# An 80-residue minibinder for a bacterial YgiT-type zinc finger protein

The starting design is a helical minibinder that rests against its target, a bacterial YgiT-type zinc finger domain-containing protein, mainly through helix 1, with support from helix 3.

Starting design: SNNMSVSEKIEFILLNRGAVPSKYEEALEKGDEKKIKFYKKVIEAIEKFLEVAGDPEDPDFEERLEEAFNLVEEYRKKRQ

Target: MKCLHCRGEMARGFAPFHVDRSGCHIVLDTVPAWICGQCGEAYFEEREVDAIQDLIRSVEQNAKKLAATG

Backbone model:
């Protein structure tokens, strides 16, 4: 697999992931990823992307429930 | 949701950028020509956006962001 940014060689490793959504801070310390040996960019595969997107959706849905009770 | 901010759209593109090439390689191995054509289009849109991602003042920034975002969103719906 080649890096989309710099076309460097990719190797299996781990990367952090974080995102902020509507007053929530989501942090995952060590997510399986492809790491570019040239520029250090991290790429996630479909399994990791699906899990992260499901987590984000769950956080957003639960934040709505908390707002609705206020 | 299409109510995403510019920064949220960028994050969404970046999160998905590595999965599309992997699915494209899978489609090539299976000979799935519809997916091959579509995933190549998604990859090309991502690459075009990445060329300008560091320069929000680039005159092509908004167009490339929206095209990449819309195609990645479509990818997510069709990726099975």
């Amino acid at each position: 697999m080649k890096c989309l940014h710099c076309r460097g060689e990719m190797a299996r490793g781990f990367a952090p992931f974080h995102v902020d959504r509507s007053g929530c801070h989501i942090v995952l310390d060590t997510v399986p990823a492809w790491i570019c040996g040239q520029c250090g960019e991290a790429y996630f595969e479909e399994r990791e992307v699906d899990a992260i997107q499901d987590l984000i959706r769950s956080v957003e849905q639960n934040a709505k429930k908390l707002a609705a009770t206020g | 949701s299409n109510n995403m901010s510019v920064s949220e759209k960028i994050e969404f593109i970046l999160l998905n950028r590595g999965a599309v090439p992997s699915k494209y390689e899978e489609a090539l191995e299976k000979g799935d020509e519809k997916k091959i054509k579509f995933y190549k289009k998604v990859i090309e849109a991502i690459e075009k956006f990445l060329e300008v991602a560091g320069d929000p003042e680039d005159p092509d920034f908004e167009e490339r962001l929206e095209e990449a975002f819309n195609l990645v969103e479509e990818y997510r719906k069709k990726r099975q």

On helix 1, binder Leu15 lies against target Phe17, Phe44, Val49, Ile52 and Gln53, while binder Glu8 and Glu11 pair with target Arg21. On helix 3, binder Arg76 and Arg79 form salt bridges with target Glu46 and Asp50.

All structures and outcomes here are computed predictions, and real binding may differ.

## 1. Ala19Pro

Binder Ala19, in helix 1, makes a backbone hydrogen bond with target Phe44 and touches Glu45 and Glu46. The mutant's interaction is predicted to gain strength over the starting design, making it the current lead.

Proline has no backbone NH to donate and loses the hydrogen bond, but reaches target Val49. Binder Pro21 also gains target Met1, Met10 and Tyr43. The rigid ring may hold this segment in a shape that fits the surface.

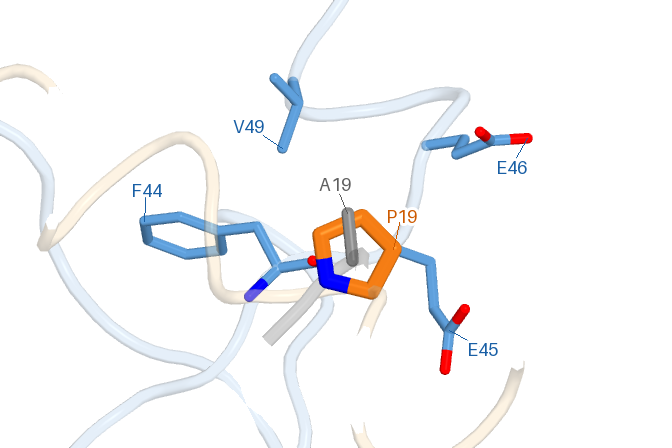
Ala19Pro, with the old side chain in gray, the new one in orange, and target Phe44, Glu45, Glu46 and Val49 in blue. Here and below, any dashes link polar atoms that lie close in one sampled model; a bond that most other predictions lack is treated as absent in the text.

## 2. Arg17Trp

Binder Arg17, in helix 1, forms a salt bridge with target Glu41, hydrogen-bonds to the Ala42 backbone and leans on Tyr43. With tryptophan here, the binder is predicted to hold the target far more loosely than the current lead does.

No reliable bound arrangement emerges. Tryptophan probably cannot replace arginine's charge and flexible reach.

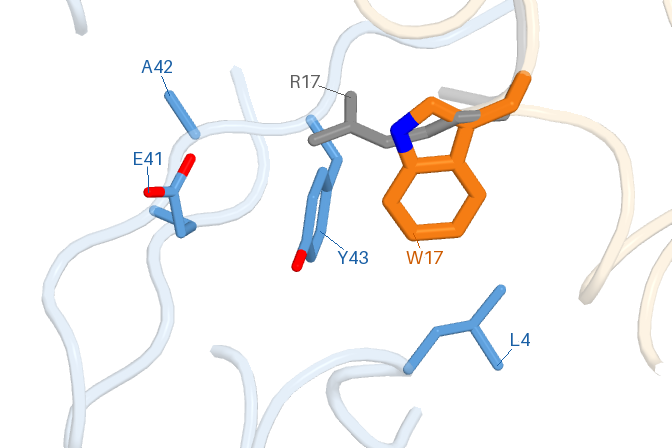
Arg17Trp beside target Leu4, Glu41, Ala42 and Tyr43.

## 3. Arg79Asn

Binder Arg79, in helix 3, lies along target Glu46 and pairs with both it and Asp50. The mutant shows a computed loss in affinity against the current lead.

Asparagine only grazes target Glu46. Being short and neutral, it seems poorly suited to this acidic patch.

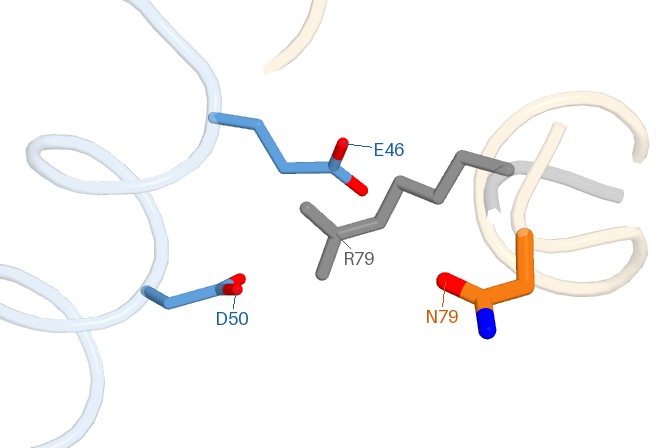
Arg79Asn with target Glu46 and Asp50.

## 4. Arg76Val

In the current lead, binder Arg76 on helix 3 only brushes target Gln53. Given valine here, the mutant is expected to fall short of the lead in binding.

Valine makes no lasting target contact. The contacts do not explain the loss, though removing positive charge near an acidic surface may matter.

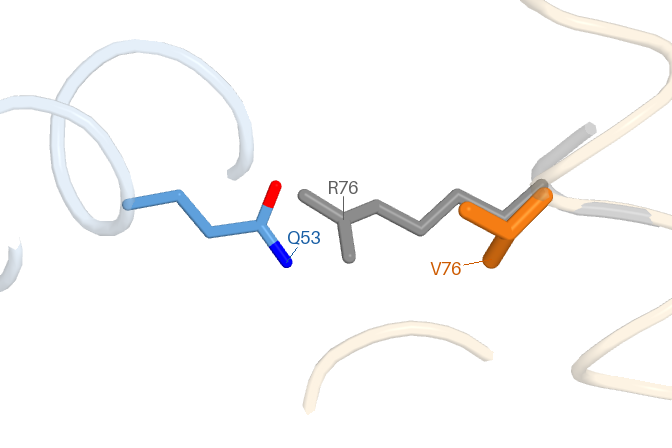
Arg76Val with target Gln53.

## 5. Asn16Trp

Binder Asn16, in helix 1, makes only glancing contact with target Val49 and Gln53. If tested, the mutant is predicted to come out ahead of the current lead. It becomes the new lead, carrying Asn16Trp/Ala19Pro.

Tryptophan settles onto both target residues, and binder Glu47 gains contact with target Leu4. The broad ring likely covers enough of the target helix to outweigh a lost hydrogen bond between binder Arg17 and target Ala42.

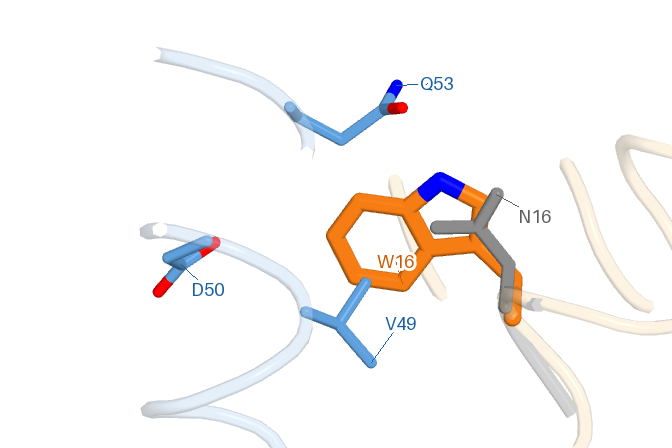
Asn16Trp beside target Val49, Asp50 and Gln53.

## 6. Pro21Gln

Binder Pro21, in helix 1, nestles among target Met1, Leu4, Met10 and Tyr43. The mutant's modelled interaction loses strength against the current lead.

Glutamine keeps only Met1 of these, and binder Lys23 loses its salt bridge with target Glu46. A flexible, polar side chain appears to fit this hydrophobic cluster less well than a compact ring.

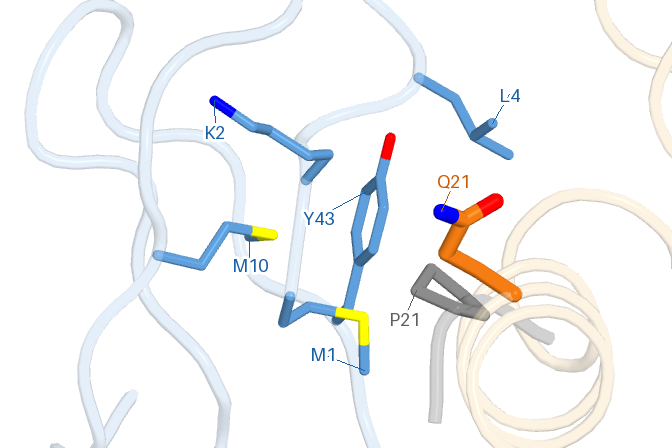
Pro21Gln with target Met1, Lys2, Leu4, Met10 and Tyr43.

## 7. Pro19Ala

Binder Pro19 contacts target Glu45, Glu46 and Val49, and this mutation restores the starting alanine. Predicted binding is far looser than in the current lead.

The backbone hydrogen bond to target Phe44 returns, but only the Glu46 packing remains, and binder Pro21 loses target Met10 and Tyr43. This largely mirrors the first mutant, suggesting that the packing proline supports is worth more than the hydrogen bond.

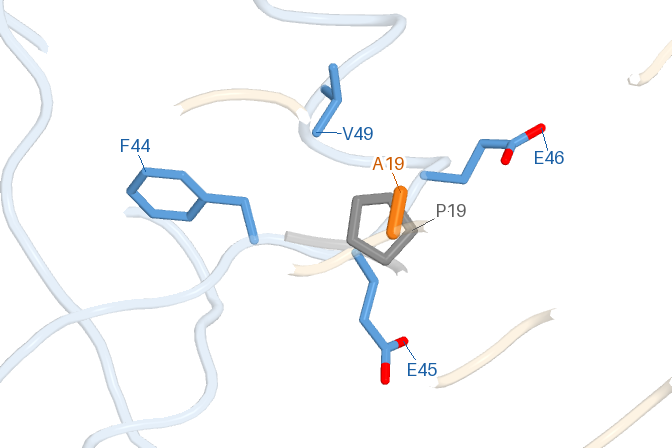
Pro19Ala with target Phe44, Glu45, Glu46 and Val49.

## 8. Gly18Tyr

Binder Gly18, in helix 1, lightly touches target Tyr43 and Phe44. For the tyrosine mutant, the prediction is a loss in affinity relative to the current lead.

Tyrosine presses against target Ala42, Tyr43 and Phe44, but binder Leu15, Arg17 and Pro21 lose target Ile52, Tyr43 and Met10, respectively. The added bulk probably displaces its neighbours.

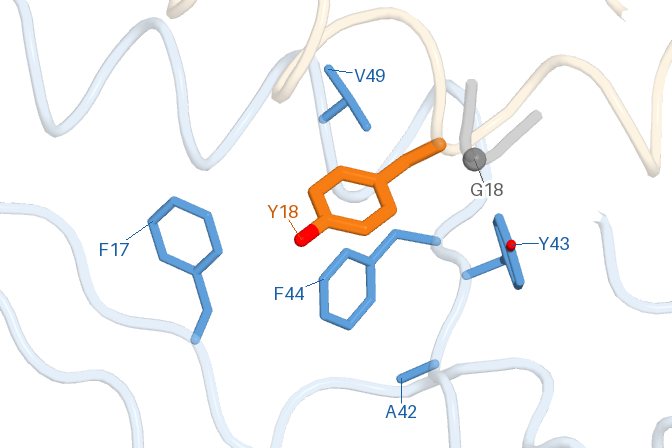
Gly18Tyr among target Phe17, Ala42, Tyr43, Phe44 and Val49.

## 9. Pro19Asn

Asparagine replaces binder Pro19, whose ring rests on target Glu45, Glu46 and Val49. The mutant is expected to fall far short of the current lead in binding.

Its placement on the target is too uncertain to assign contacts. Asparagine presumably supplies neither the backbone restraint nor the nonpolar surface of proline.

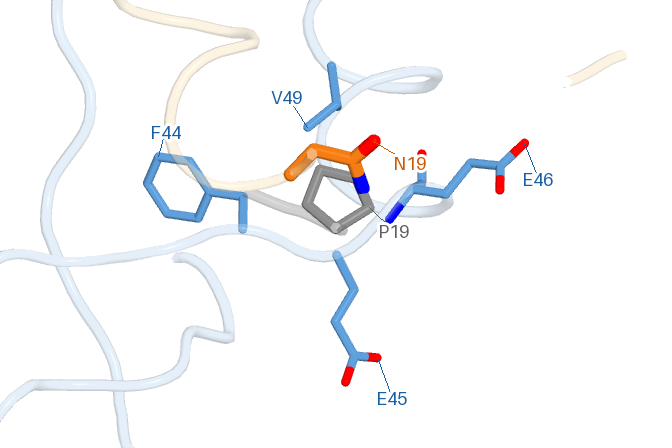
Pro19Asn with target Phe44, Glu45, Glu46 and Val49.

## 10. Pro19Met

Methionine now replaces binder Pro19 against target Glu45, Glu46 and Val49. In a binding test, this mutant is predicted to finish far behind the current lead.

Methionine keeps both glutamates but misses Val49. As with alanine, binder Pro21 loses target Met10 and Tyr43, and binder Ser22 loses its hydrogen bond to target Glu45. Hydrophobicity alone seems insufficient, which points to proline's shape.

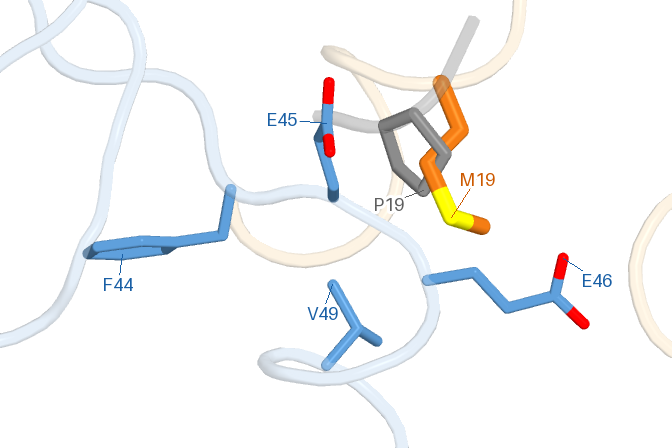
Pro19Met with target Phe44, Glu45, Glu46 and Val49.

## 11. Glu47Phe

Binder Glu47, in helix 2, touches target Leu4 and forms a salt bridge with Arg7. The mutant's computed interaction is weaker than the current lead's.

Phenylalanine merely skims target Leu4 and His5, and binder Leu50 loses target Leu4. The mutation apparently gives up a charge pair for little packing in return.

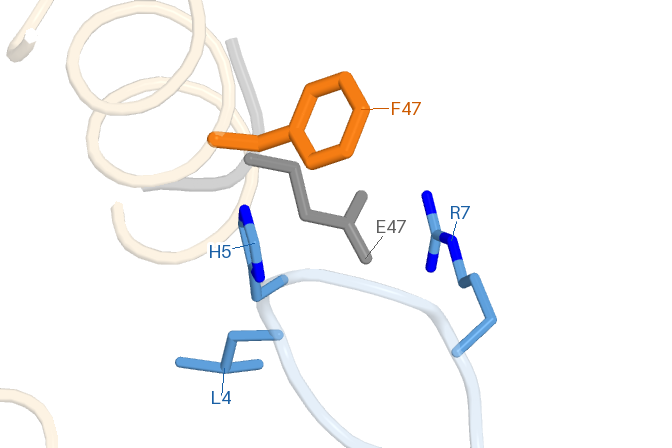
Glu47Phe beside target Leu4, His5 and Arg7.

## 12. Arg17Trp

This mutation recurs with binder Trp16 present, where binder Arg17 pairs with target Glu41 and lies against Tyr43. The mutant is modelled as binding far more loosely than the current lead.

Again, no dependable complex is predicted. Arginine's hydrogen bond to target Ala42 is already absent in this lead, so the lost salt bridge or tryptophan's bulk is the likelier cause.

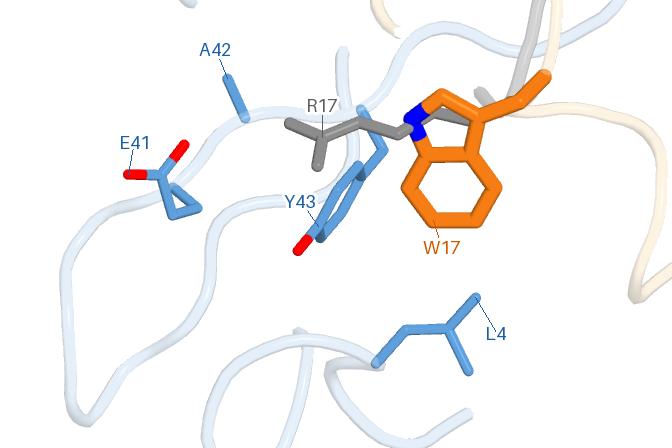
Arg17Trp with target Leu4, Glu41, Ala42 and Tyr43.

## 13. Ser22Tyr

Binder Ser22, in helix 1, hydrogen-bonds to target Glu45. Set against the current lead, the mutant shows a drop in predicted affinity.

Tyrosine instead contacts target Met1 and Trp34, hydrogen-bonding to the latter. These additions seem not to repay the lost bond to the carboxylate.

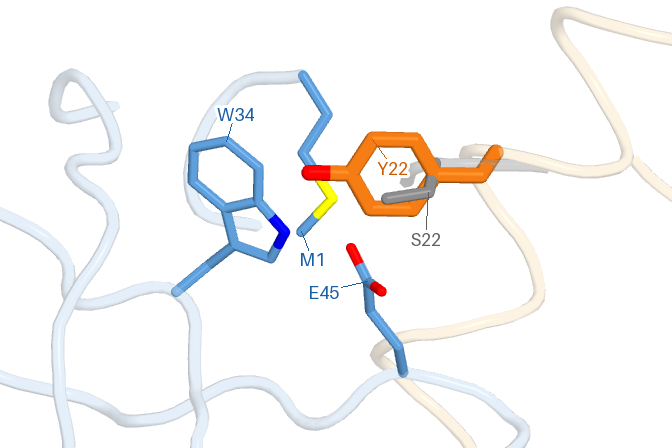
Ser22Tyr with target Met1, Trp34 and Glu45.

## 14. Trp16Gln

Binder Trp16 covers target Val49 and Gln53. Given glutamine here, the mutant is expected to trail the current lead in binding.

Like the original asparagine, glutamine hardly reaches either residue, and binder Pro21 loses target Met1 and Met10. Both amides probably lack the broad nonpolar face that this site favors.

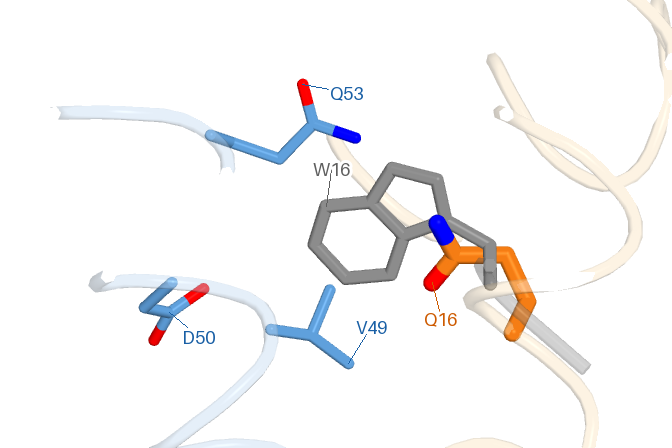
Trp16Gln beside target Val49, Asp50 and Gln53.

## 15. Ile43Val

Binder Ile43, in helix 2, sits against target Leu4. If tested, the mutant is predicted to come out behind the current lead.

Valine, one carbon smaller, keeps only faint contact with Leu4. Despite some gains elsewhere, binder Pro21 loses target Met1, Met10 and Tyr43, so isoleucine may help seat that whole cluster.

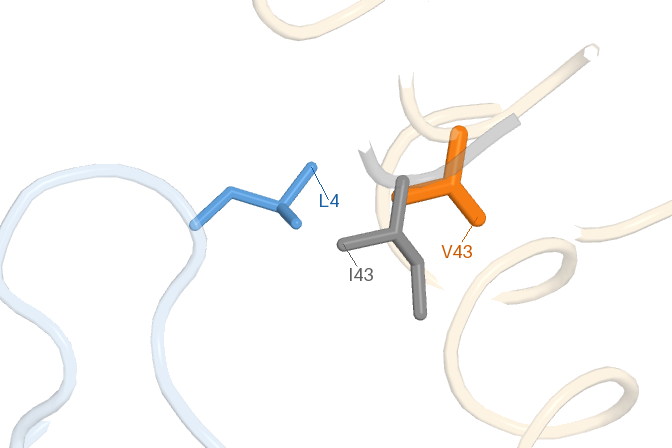
Ile43Val with target Leu4.

## 16. Arg79Met

In the current lead, binder Arg79 lies along target Glu46 and pairs with Asp50. The mutant's interaction is predicted to lose strength against the lead.

Methionine retains the packing but not the salt bridge, and binder Tyr75 loses its hydrogen bond to target Glu46. Together with Arg79Asn, this suggests that length cannot substitute for positive charge.

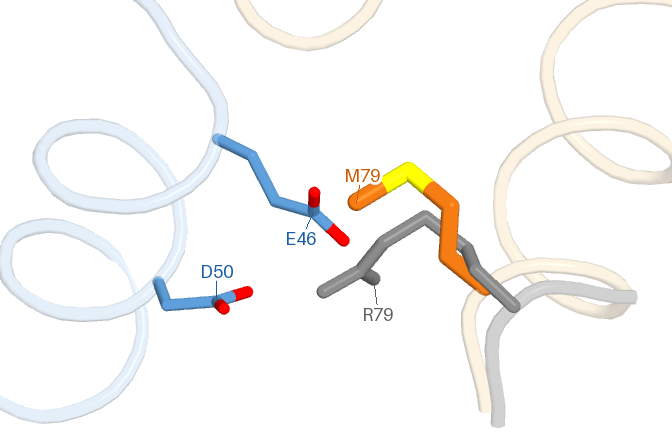
Arg79Met with target Glu46 and Asp50.

## The final design and what the target favors

The best design is Asn16Trp/Ala19Pro, with a confidently modelled interface and far better predicted binding than the start.

Final design: SNNMSVSEKIEFILLWRGPVPSKYEEALEKGDEKKIKFYKKVIEAIEKFLEVAGDPEDPDFEERLEEAFNLVEEYRKKRQ

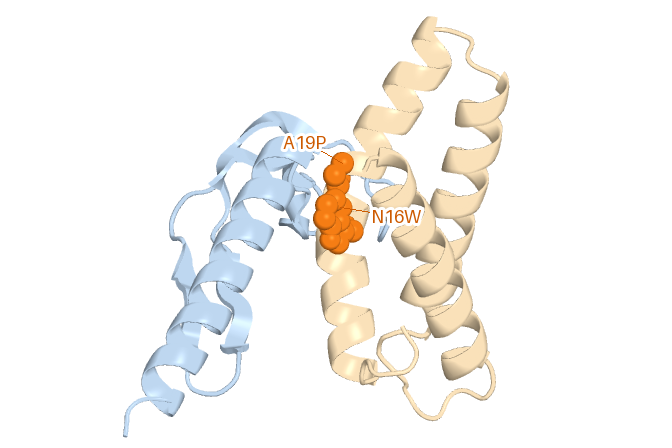
The final complex, with the target in pale blue, the binder in pale orange, and the Asn16Trp/Ala19Pro side chains as orange spheres.

The predictions favor an interface centred on binder helix 1. Leu15, a broad aromatic at 16 and proline at 19 gather around target Val49. Binder Pro21 fits among target Met1, Leu4, Met10 and Tyr43, while binder Ile43, Ile46 and Leu50 add nonpolar cover for that leucine from helix 2.

Around these patches, the predictions favor complementary charges: binder Glu11, Arg17, Lys23, Glu47 and Arg79 pair with target Arg21, Glu41, Glu46, Arg7 and Asp50, respectively. Binder Ser22 and Tyr75 add hydrogen bonds to target Glu45 and Glu46. The roles of binder positions 11, 15, 23, 46, 50 and 75 rest on modelled contacts alone.

The largest predicted losses come from replacing binder Pro19 or putting tryptophan at 17. The predictions also disfavor bulky aromatics at binder positions 18, 22 and 47, amides at 16 and 21, a shorter side chain at 43, and neutral replacements at 76 and 79.